# A nanobody on the cysteine loop of rubredoxin

The binder covers a patch of a rubredoxin from Euryarchaeota where a cysteine-bearing loop turns between two short strands. The loop offers a leucine beside a glutamate, and neighbouring loops add both acidic and basic side chains.

Target: MQRGRYGLQKRLKTRIISDKVFNTKGELMSMAKWQCLECAYMYNPEKGDKSQNVPPGTPFEKLPKTWRCPECKVSIQKYGVFVRRD

Starting nanobody (VHH): QVQLQESGGGLVQAGGSLRLSCAASGTISNFKWEGWYRQAPGKEREFVAAIRRTGKTHYADSVKGRFTISRDNAKNTVYLQMNSLKPEDTAVYYCAVFGRSSDSGPPTEYWGQGTQVTVSS

Folding the sequences together gives this model.
């Protein structure tokens, strides 16, 4: 589970978390889309990534460390390569 | 420093076409891709289209086949040709440029002020 707590230090995240995420486990609440800054590919948790055996419903935070952008192949571990989108 | 200025928005009837432009002033070094996003009243901003430095394009499913993104490098301008417009395409359209200062550095994002597109039925 990854929270944007550092965003809380400077400015409270204005998005209503209950619009997108409202379970008590935390793991299933993160259904935000994430976009590759190398090539613009958008990871959509609702669709997953069949090419790397990631089933639909998989939050970005649950992607394996070996996962790569299916378009440009950049590693998920590259610093700041994926940015949370709504 | 980069400033992005959108133009070409306006009011159009359903089925019509518009071409948006995003002119950049200043230096855009190390960019990776440029794109368009849109935000309708009461909704979250959503991705529309992107064009990478290589020329490869990406589109949201909702606009595939109707919208075309292109870039004129000599004019430092990105275009969004919007055909077969629908009332659901009504939104403020923002252009953006994305990149990094170095391969290991933090990402950078530059955004325009937005241009209104209104599609009447």
């Amino acid at each position: 589970m990854q929270r944007g707590r550092y965003g809380l230090q400077k400015r409270l995240k204005t998005r209503i978390i209950s619009d997108k995420v409202f379970n008590t486990k935390g793991e299933l609440m993160s259904m935000a889309k994430w976009q590759c800054l190398e090539c613009a590919y958008m990871y959509n948790p609702e669709k997953g990534d069949k090419s790397q055996n990631v089933p639909p419903g998989t939050p970005f935070e649950k992607l394996p460390k070996t996962w790569r952008c299916p378009e440009c192949k950049v590693s998920i571990q590259k610093y700041g390569v994926f940015v949370r989108r709504d | 420093q980069v400033q992005l200025q959108e133009s070409g928005g306006g009011l159009v009837q359903a089925g019509g076409s518009l071409r948006l432009s995003c002119a950049a002033s200043g230096t855009i070094s190390n960019f990776k891709w440029e794109g368009w996003y849109r935000q309708a009243p009461g909704k979250e901003r959503e991705f529309v289209a992107a064009i990478r430095r290589t020329g490869k394009t990406h589109y949201a499913d909702s606009v595939k086949g109707r919208f075309t993104i292109s870039r004129d490098n000599a004019k430092n301008t990105v275009y969004l040709q919007m055909n077969s417009l629908k009332p659901e395409d009504t939104a403020v359209y923002y252009c953006a440029v994305f990149g990094r200062s170095s391969d290991s550095g933090p990402p950078t994002e530059y955004w325009g002020q937005g241009t209104q597109v209104t599609v009447s039925s």

Numbering is sequential along each chain, without an antibody scheme. All structures are computed, so every effect on binding is a prediction, not a measurement.

The central loop runs from target C36 to C39, flanked by Q35 and A40, with E71 and the stretch from K78 to V81 nearby. Each variant derives from the best design so far, called the parent, and substitutions are always in the binder.

## R52Q

R52 in CDR2 lies against target C39, hydrogen-bonds to its backbone and forms a salt bridge with target E71. With R52Q, the modelled interface is about as good as the parent's, and the parent stays. Glutamine keeps both C39 contacts but loses the bridge, which may be dispensable because binder K56 also pairs with E71.

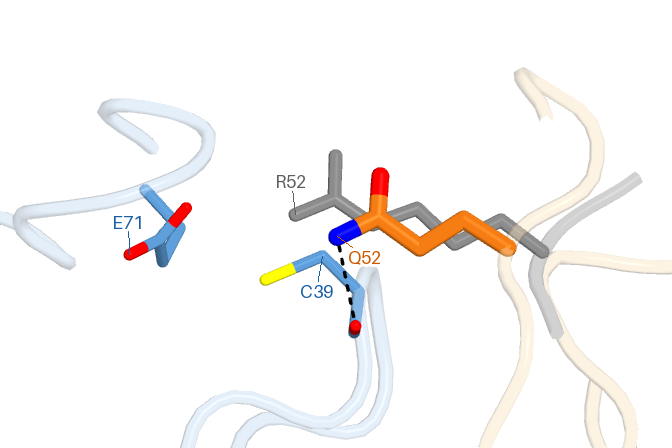
R52Q beside target C39 and E71, with the old side chain gray, the new one orange and target residues blue, as in all close-ups. The close-ups each come from a single predicted structure, whose polar contacts are dashed; the text goes by what most predictions agree on, which may be fewer bonds.

## S104T/G105R/P107I/E109D

Of these CDR3 residues, P107 rests on target L37, E109 grazes target V83 and R85, and the others make no lasting contact. Where the four substitutions are made, predicted affinity drops sharply. No reliable pose emerges, though replacing both a glycine and a proline could well reshape the loop.

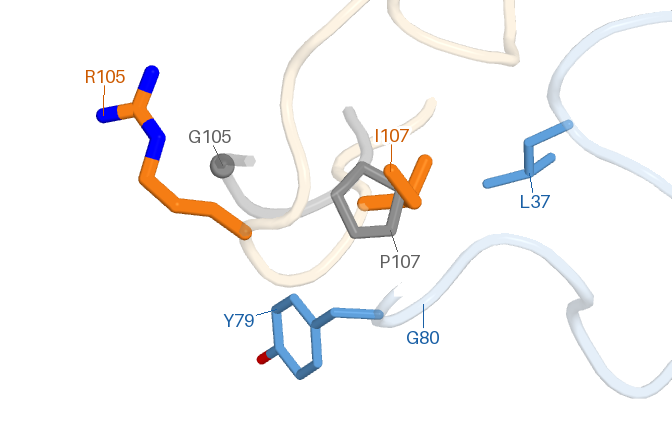
P107I and G105R laid onto the parent's pose, near target L37, Y79 and G80.

## K32N/R52I/H58Y/R100D

Binder K32 pairs with target E38, R52 with E71, H58 touches A40, and R100 hydrogen-bonds to the Y79 backbone. The expected effect on affinity is detrimental. The placement is uncertain, but removing salt bridges to both glutamates may contribute.

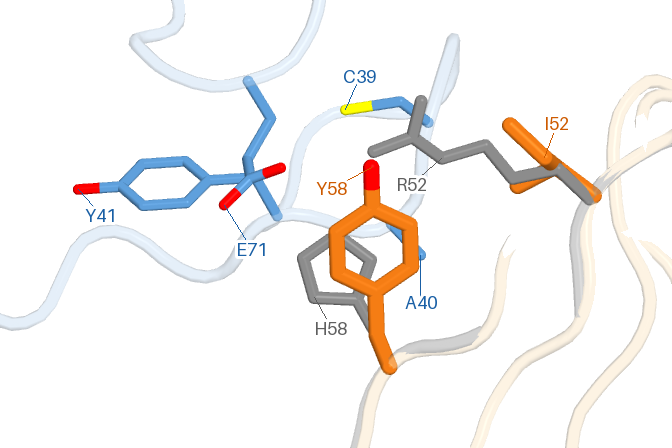
H58Y and R52I laid onto the parent's pose, near target C39, A40, Y41 and E71.

## D103E/P107Y

In CDR3, D103 only brushes target K78, while P107 touches L37 alone. With this pair, predicted affinity rises, and the variant becomes the parent.

Y107 covers target L37, G80 and V81 and hydrogen-bonds to E38. A broad ring with a polar tip suits a nonpolar patch bordered by a carboxylate. E103 has no stable partner, so tyrosine is the likelier cause, although the two are not separated.

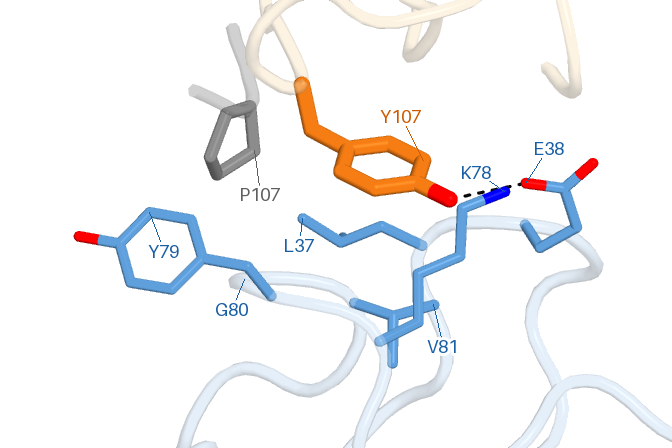
P107Y among target L37, E38 and K78 through V81.

## W33D/R52H/F98Y/Y107K

W33 in CDR1 spans target Q35, L37, C39 and A40, R52 bridges to E71, and F98 and Y107 both meet L37. These substitutions render the modelled binder far less sticky.

The pose shifts. D33 pairs with target R85 but retains only L37 of the old footprint, H52 trades E71 for closer contact with the cysteine loop, Y98 adds V83, and K107 loses V81 and E38. The new contacts apparently cannot repay the loss of two large rings.

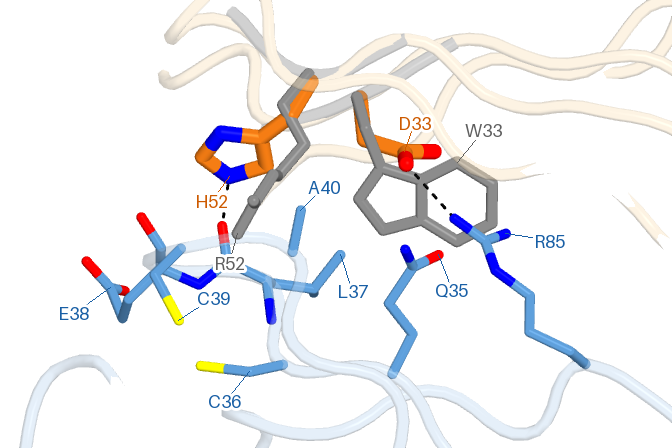
W33D and R52H near target Q35 through A40 and R85, with the parent laid onto the new pose.

## Y107M

Y107 lies across target L37, G80 and V81 and bonds to E38. With methionine there, the computed interface is far worse than the parent's. M107 touches only L37, and a new bridge from binder R100 to target E38 does not compensate. This single substitution suggests that hydrophobicity is not enough without tyrosine's flat face, its hydroxyl or both.

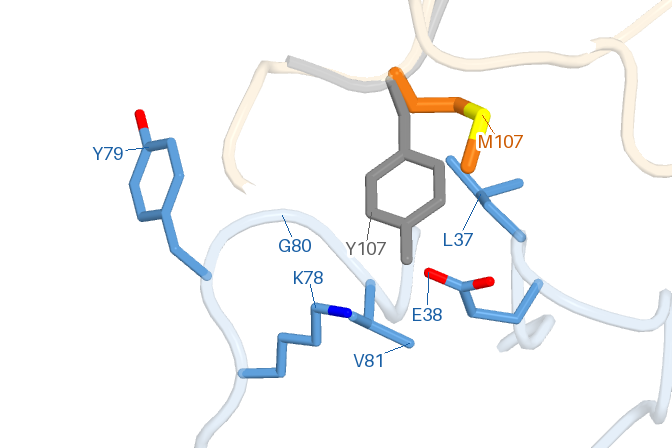
Y107M among target L37, E38 and K78 through V81.

## H58Y

In this parent, H58 of CDR2 touches target A40 and E71 and hydrogen-bonds to the C39 backbone. Where tyrosine replaces it, predicted affinity is essentially preserved, and the substitution is not kept. Y58 reaches target Y41 and bonds to E71 instead of C39, seemingly an even exchange.

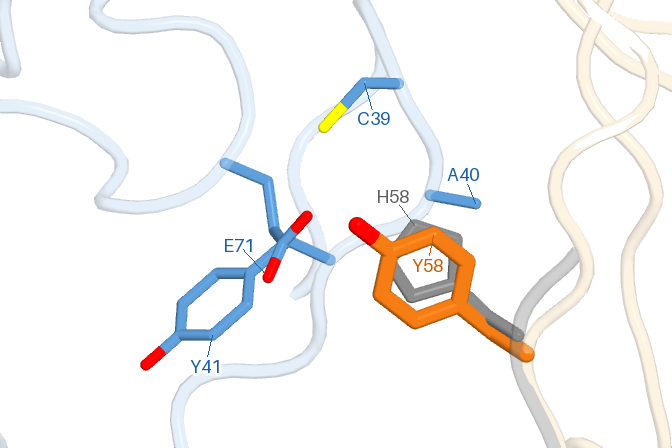
H58Y beside target C39, A40, Y41 and E71.

## K32D/R52Y/R100L/Y107W

Binder K32 and R52 pair with target E38 and E71, R100 sits near the like-charged K78, and Y107 covers the L37 patch. The predicted effect is strongly detrimental. No dependable pose results. An aspartate facing E38 would be repelled, and tryptophan may not fit tyrosine's place, but neither is tested alone.

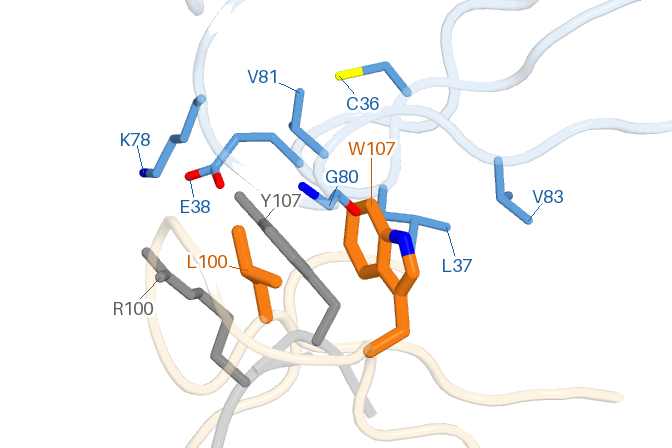
Y107W and R100L laid onto the parent's pose, near target L37, E38, K78, G80 and V81.

## Y107M/E109Q

Y107 engages target L37, E38, G80 and V81, whereas E109 has no regular partner in this parent. With both replaced, modelled affinity falls steeply. The binding geometry is unresolved. Y107M is costly by itself, and E109Q evidently does not rescue it.

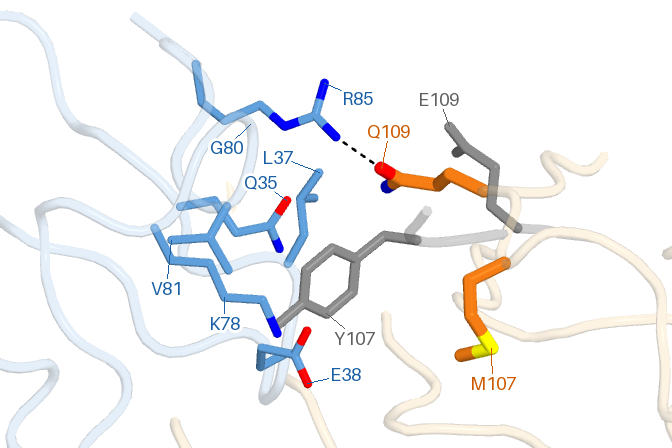
Y107M and E109Q near target L37, E38, G80, V81 and R85.

## K32Y/R52L/K56H/Y107S

The three basic residues supply the salt bridges to target E38 and E71, and Y107 lies over L37. The substitutions are predicted to leave the binder much less adhesive. No credible pose is found, plausibly because the charge pairing and the ring at 107 disappear together.

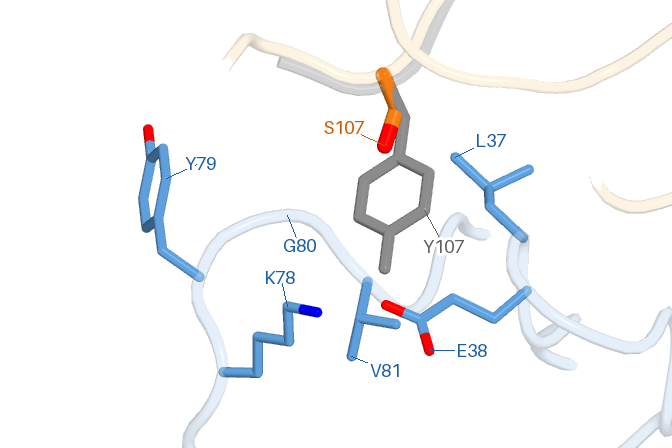
Y107S among target L37, E38 and K78 through V81.

## W33F

W33 packs against target Q35, L37, C39 and A40 and hydrogen-bonds to the L37 backbone. With phenylalanine, the modelled interface is better than the parent's, and W33F is carried forward.

F33 loses the hydrogen bond yet touches all four residues. Binder R52 regains its bond to the target C39 backbone, and Y107 now packs against E38 as well. The smaller ring may let its neighbours settle closer.

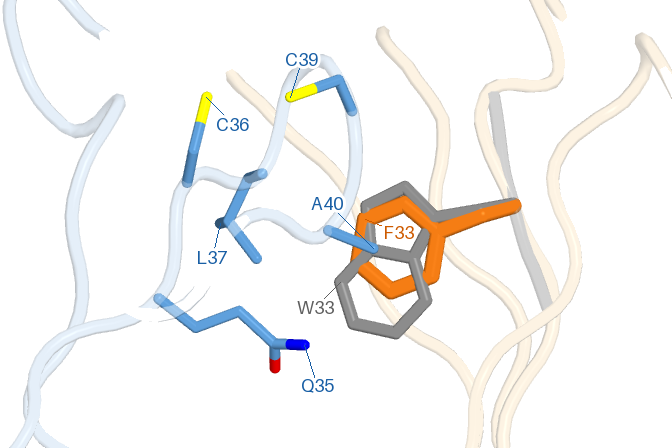
W33F beside target Q35, C36, L37, C39 and A40, with the parent laid onto the new pose.

## K32R/F33M/R52Q/K56Y

F33 covers the cysteine loop, K32 pairs with target E38, and R52 and K56 share E71. Where all four change, predicted affinity plunges. The model cannot place the binder with confidence. R52Q was tolerated with K56 present, so losing both partners of E71 is one suspect, and losing the ring at 33 is another.

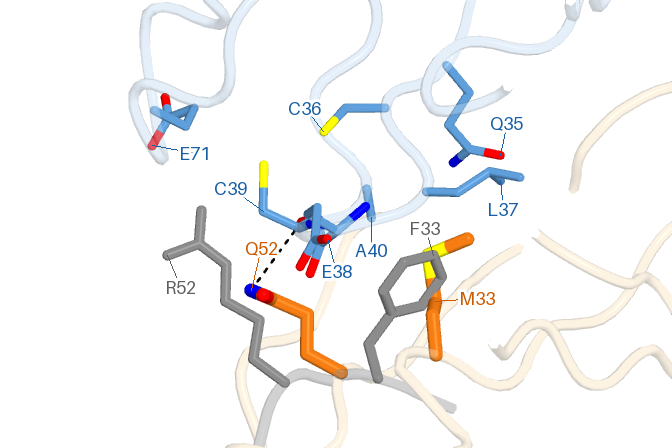
F33M and R52Q near target Q35 through A40 and E71.

## T54D/H58M/F98H/E103I

H58 contacts target C39, A40 and E71, F98 rests on L37, and T54 and E103 have no persistent partners. The expected effect on affinity is beneficial, and all four substitutions enter the parent.

M58 gives up the C39 hydrogen bond and lies along target A40, Y41 and E71. H98 only skims L37 and R85, while D54 and I103 stay out of steady contact. Elsewhere, binder F33 reaches target E38 and binder E109 gains a salt bridge with R85. The gain may come from this general repacking, and no single substitution can be credited.

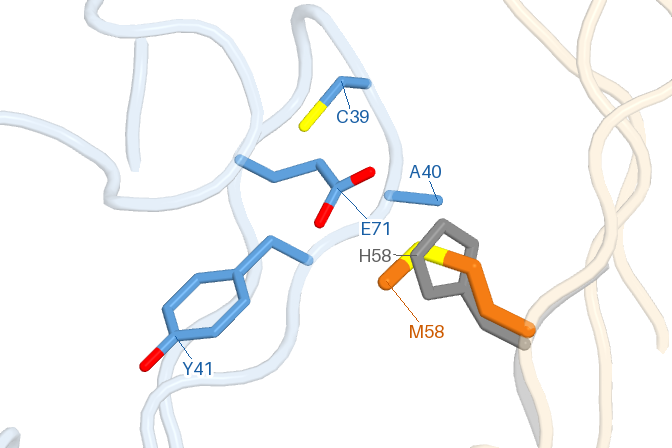
H58M beside target C39, A40, Y41 and E71.

## Y107F/E109D

Y107 hydrogen-bonds to target E38 through its side chain, and E109 now pairs with R85. With these two conservative substitutions, computed affinity falls a long way.

F107 keeps all of tyrosine's packing partners but lacks the hydroxyl, and the shorter D109 scarcely reaches R85. Binder F33 also loses target E38, although R100 bridges to it. The lost hydrogen bond, the lost R85 bridge or both may be responsible.

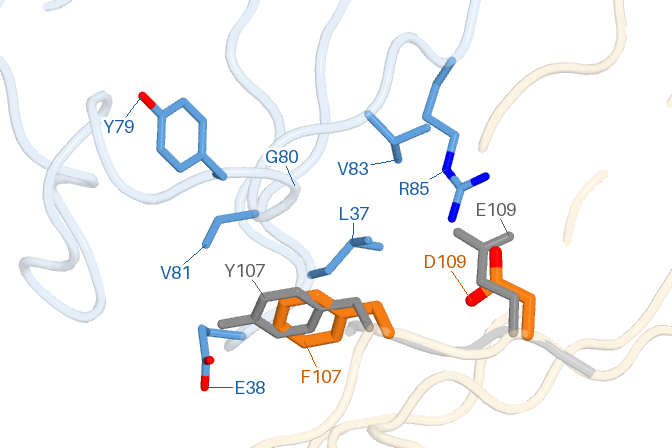
Y107F and E109D near target L37, E38, G80, V81 and R85.

## F31V/P106E

Neither F31 in CDR1 nor P106 in CDR3 consistently touches the target. The pair leaves the binder about as sticky as before in the model, so the parent is retained. The new residues also stay clear of the target, which probably explains the tolerance.

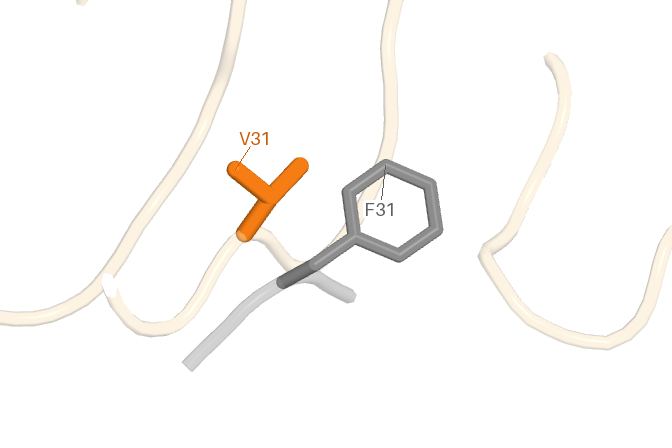
F31V, with no target residue close enough to be drawn.

## K32R/F33H/M58K/R100I

K32 pairs with target E38, F33 spans the cysteine loop, M58 lines A40, Y41 and E71, and R100 lies near K78. The variant's predicted interface is far poorer than the parent's.

R32 keeps its bridge, and I100 removes the like-charge pairing. H33 bonds to the target L37 backbone but packs only against L37 and A40. K58 pairs with E71 while binder R52 and K56 lose it, and the bridge from binder D61 to target K47 also goes. Thinner packing and fewer ion pairs probably outweigh the gains.

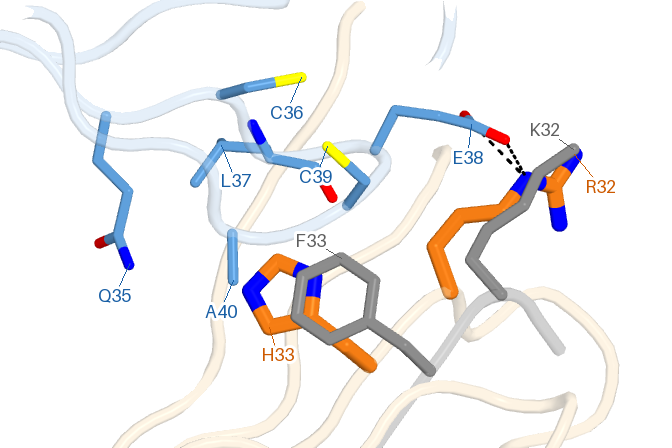
F33H and K32R near target Q35 through A40.

## F33L/R52Y/R100G/Y107G

F33 and Y107 both pack against target L37 and E38, R52 bridges to E71, and R100 neighbours K78. Where these are replaced, expected affinity drops heavily. No trustworthy pose remains. Removing both rings from L37 is a plausible cause, and two new glycines may loosen CDR3.

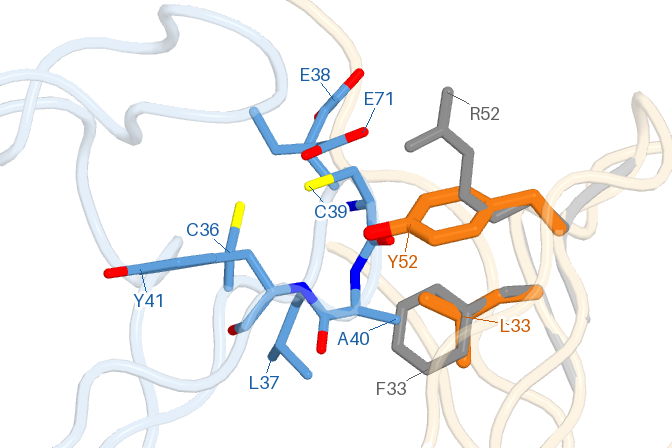
F33L and R52Y laid onto the parent's pose, near target C36 through Y41 and E71.

## The final design

The best design carries W33F/T54D/H58M/F98H/D103I/P107Y relative to the start. It is predicted to bind far better, with a confidently modelled interface.

Final nanobody: QVQLQESGGGLVQAGGSLRLSCAASGTISNFKFEGWYRQAPGKEREFVAAIRRDGKTMYADSVKGRFTISRDNAKNTVYLQMNSLKPEDTAVYYCAVHGRSSISGPYTEYWGQGTQVTVSS

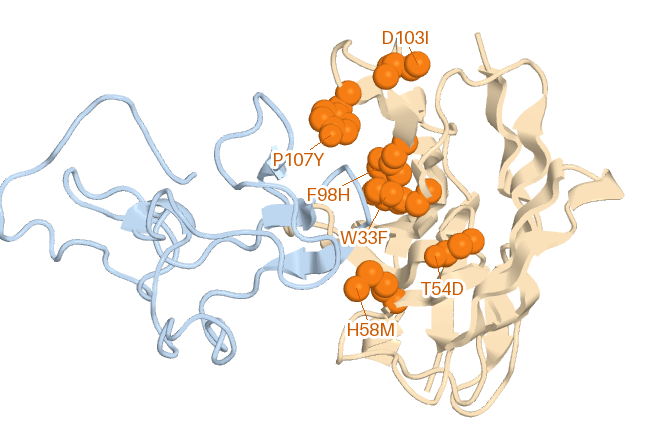
The final complex, with the target pale blue, the binder pale orange and side chains that differ from the start as orange spheres.

## What this surface asks of a binder

The predictions favor two aromatic side chains around target L37 and E38. At binder position 33, phenylalanine outperforms tryptophan. At 107, tyrosine both covers G80 and V81 and bonds to E38. Single substitutions support these two positions most directly.

Around this core, the favored design has complementary charges: binder K32 for target E38, R52 and K56 for E71, D61 for K47, and the long E109 for R85. Position 58 accepts histidine, tyrosine or methionine against target A40, and positions 31 and 106 appear tolerant.

The predictions argue against non-aromatic or strongly polar residues at 33, replacing Y107, shortening E109, and stripping E71 of both basic partners. Apart from Y107M, these warnings rest on combined substitutions, so their individual costs remain uncertain.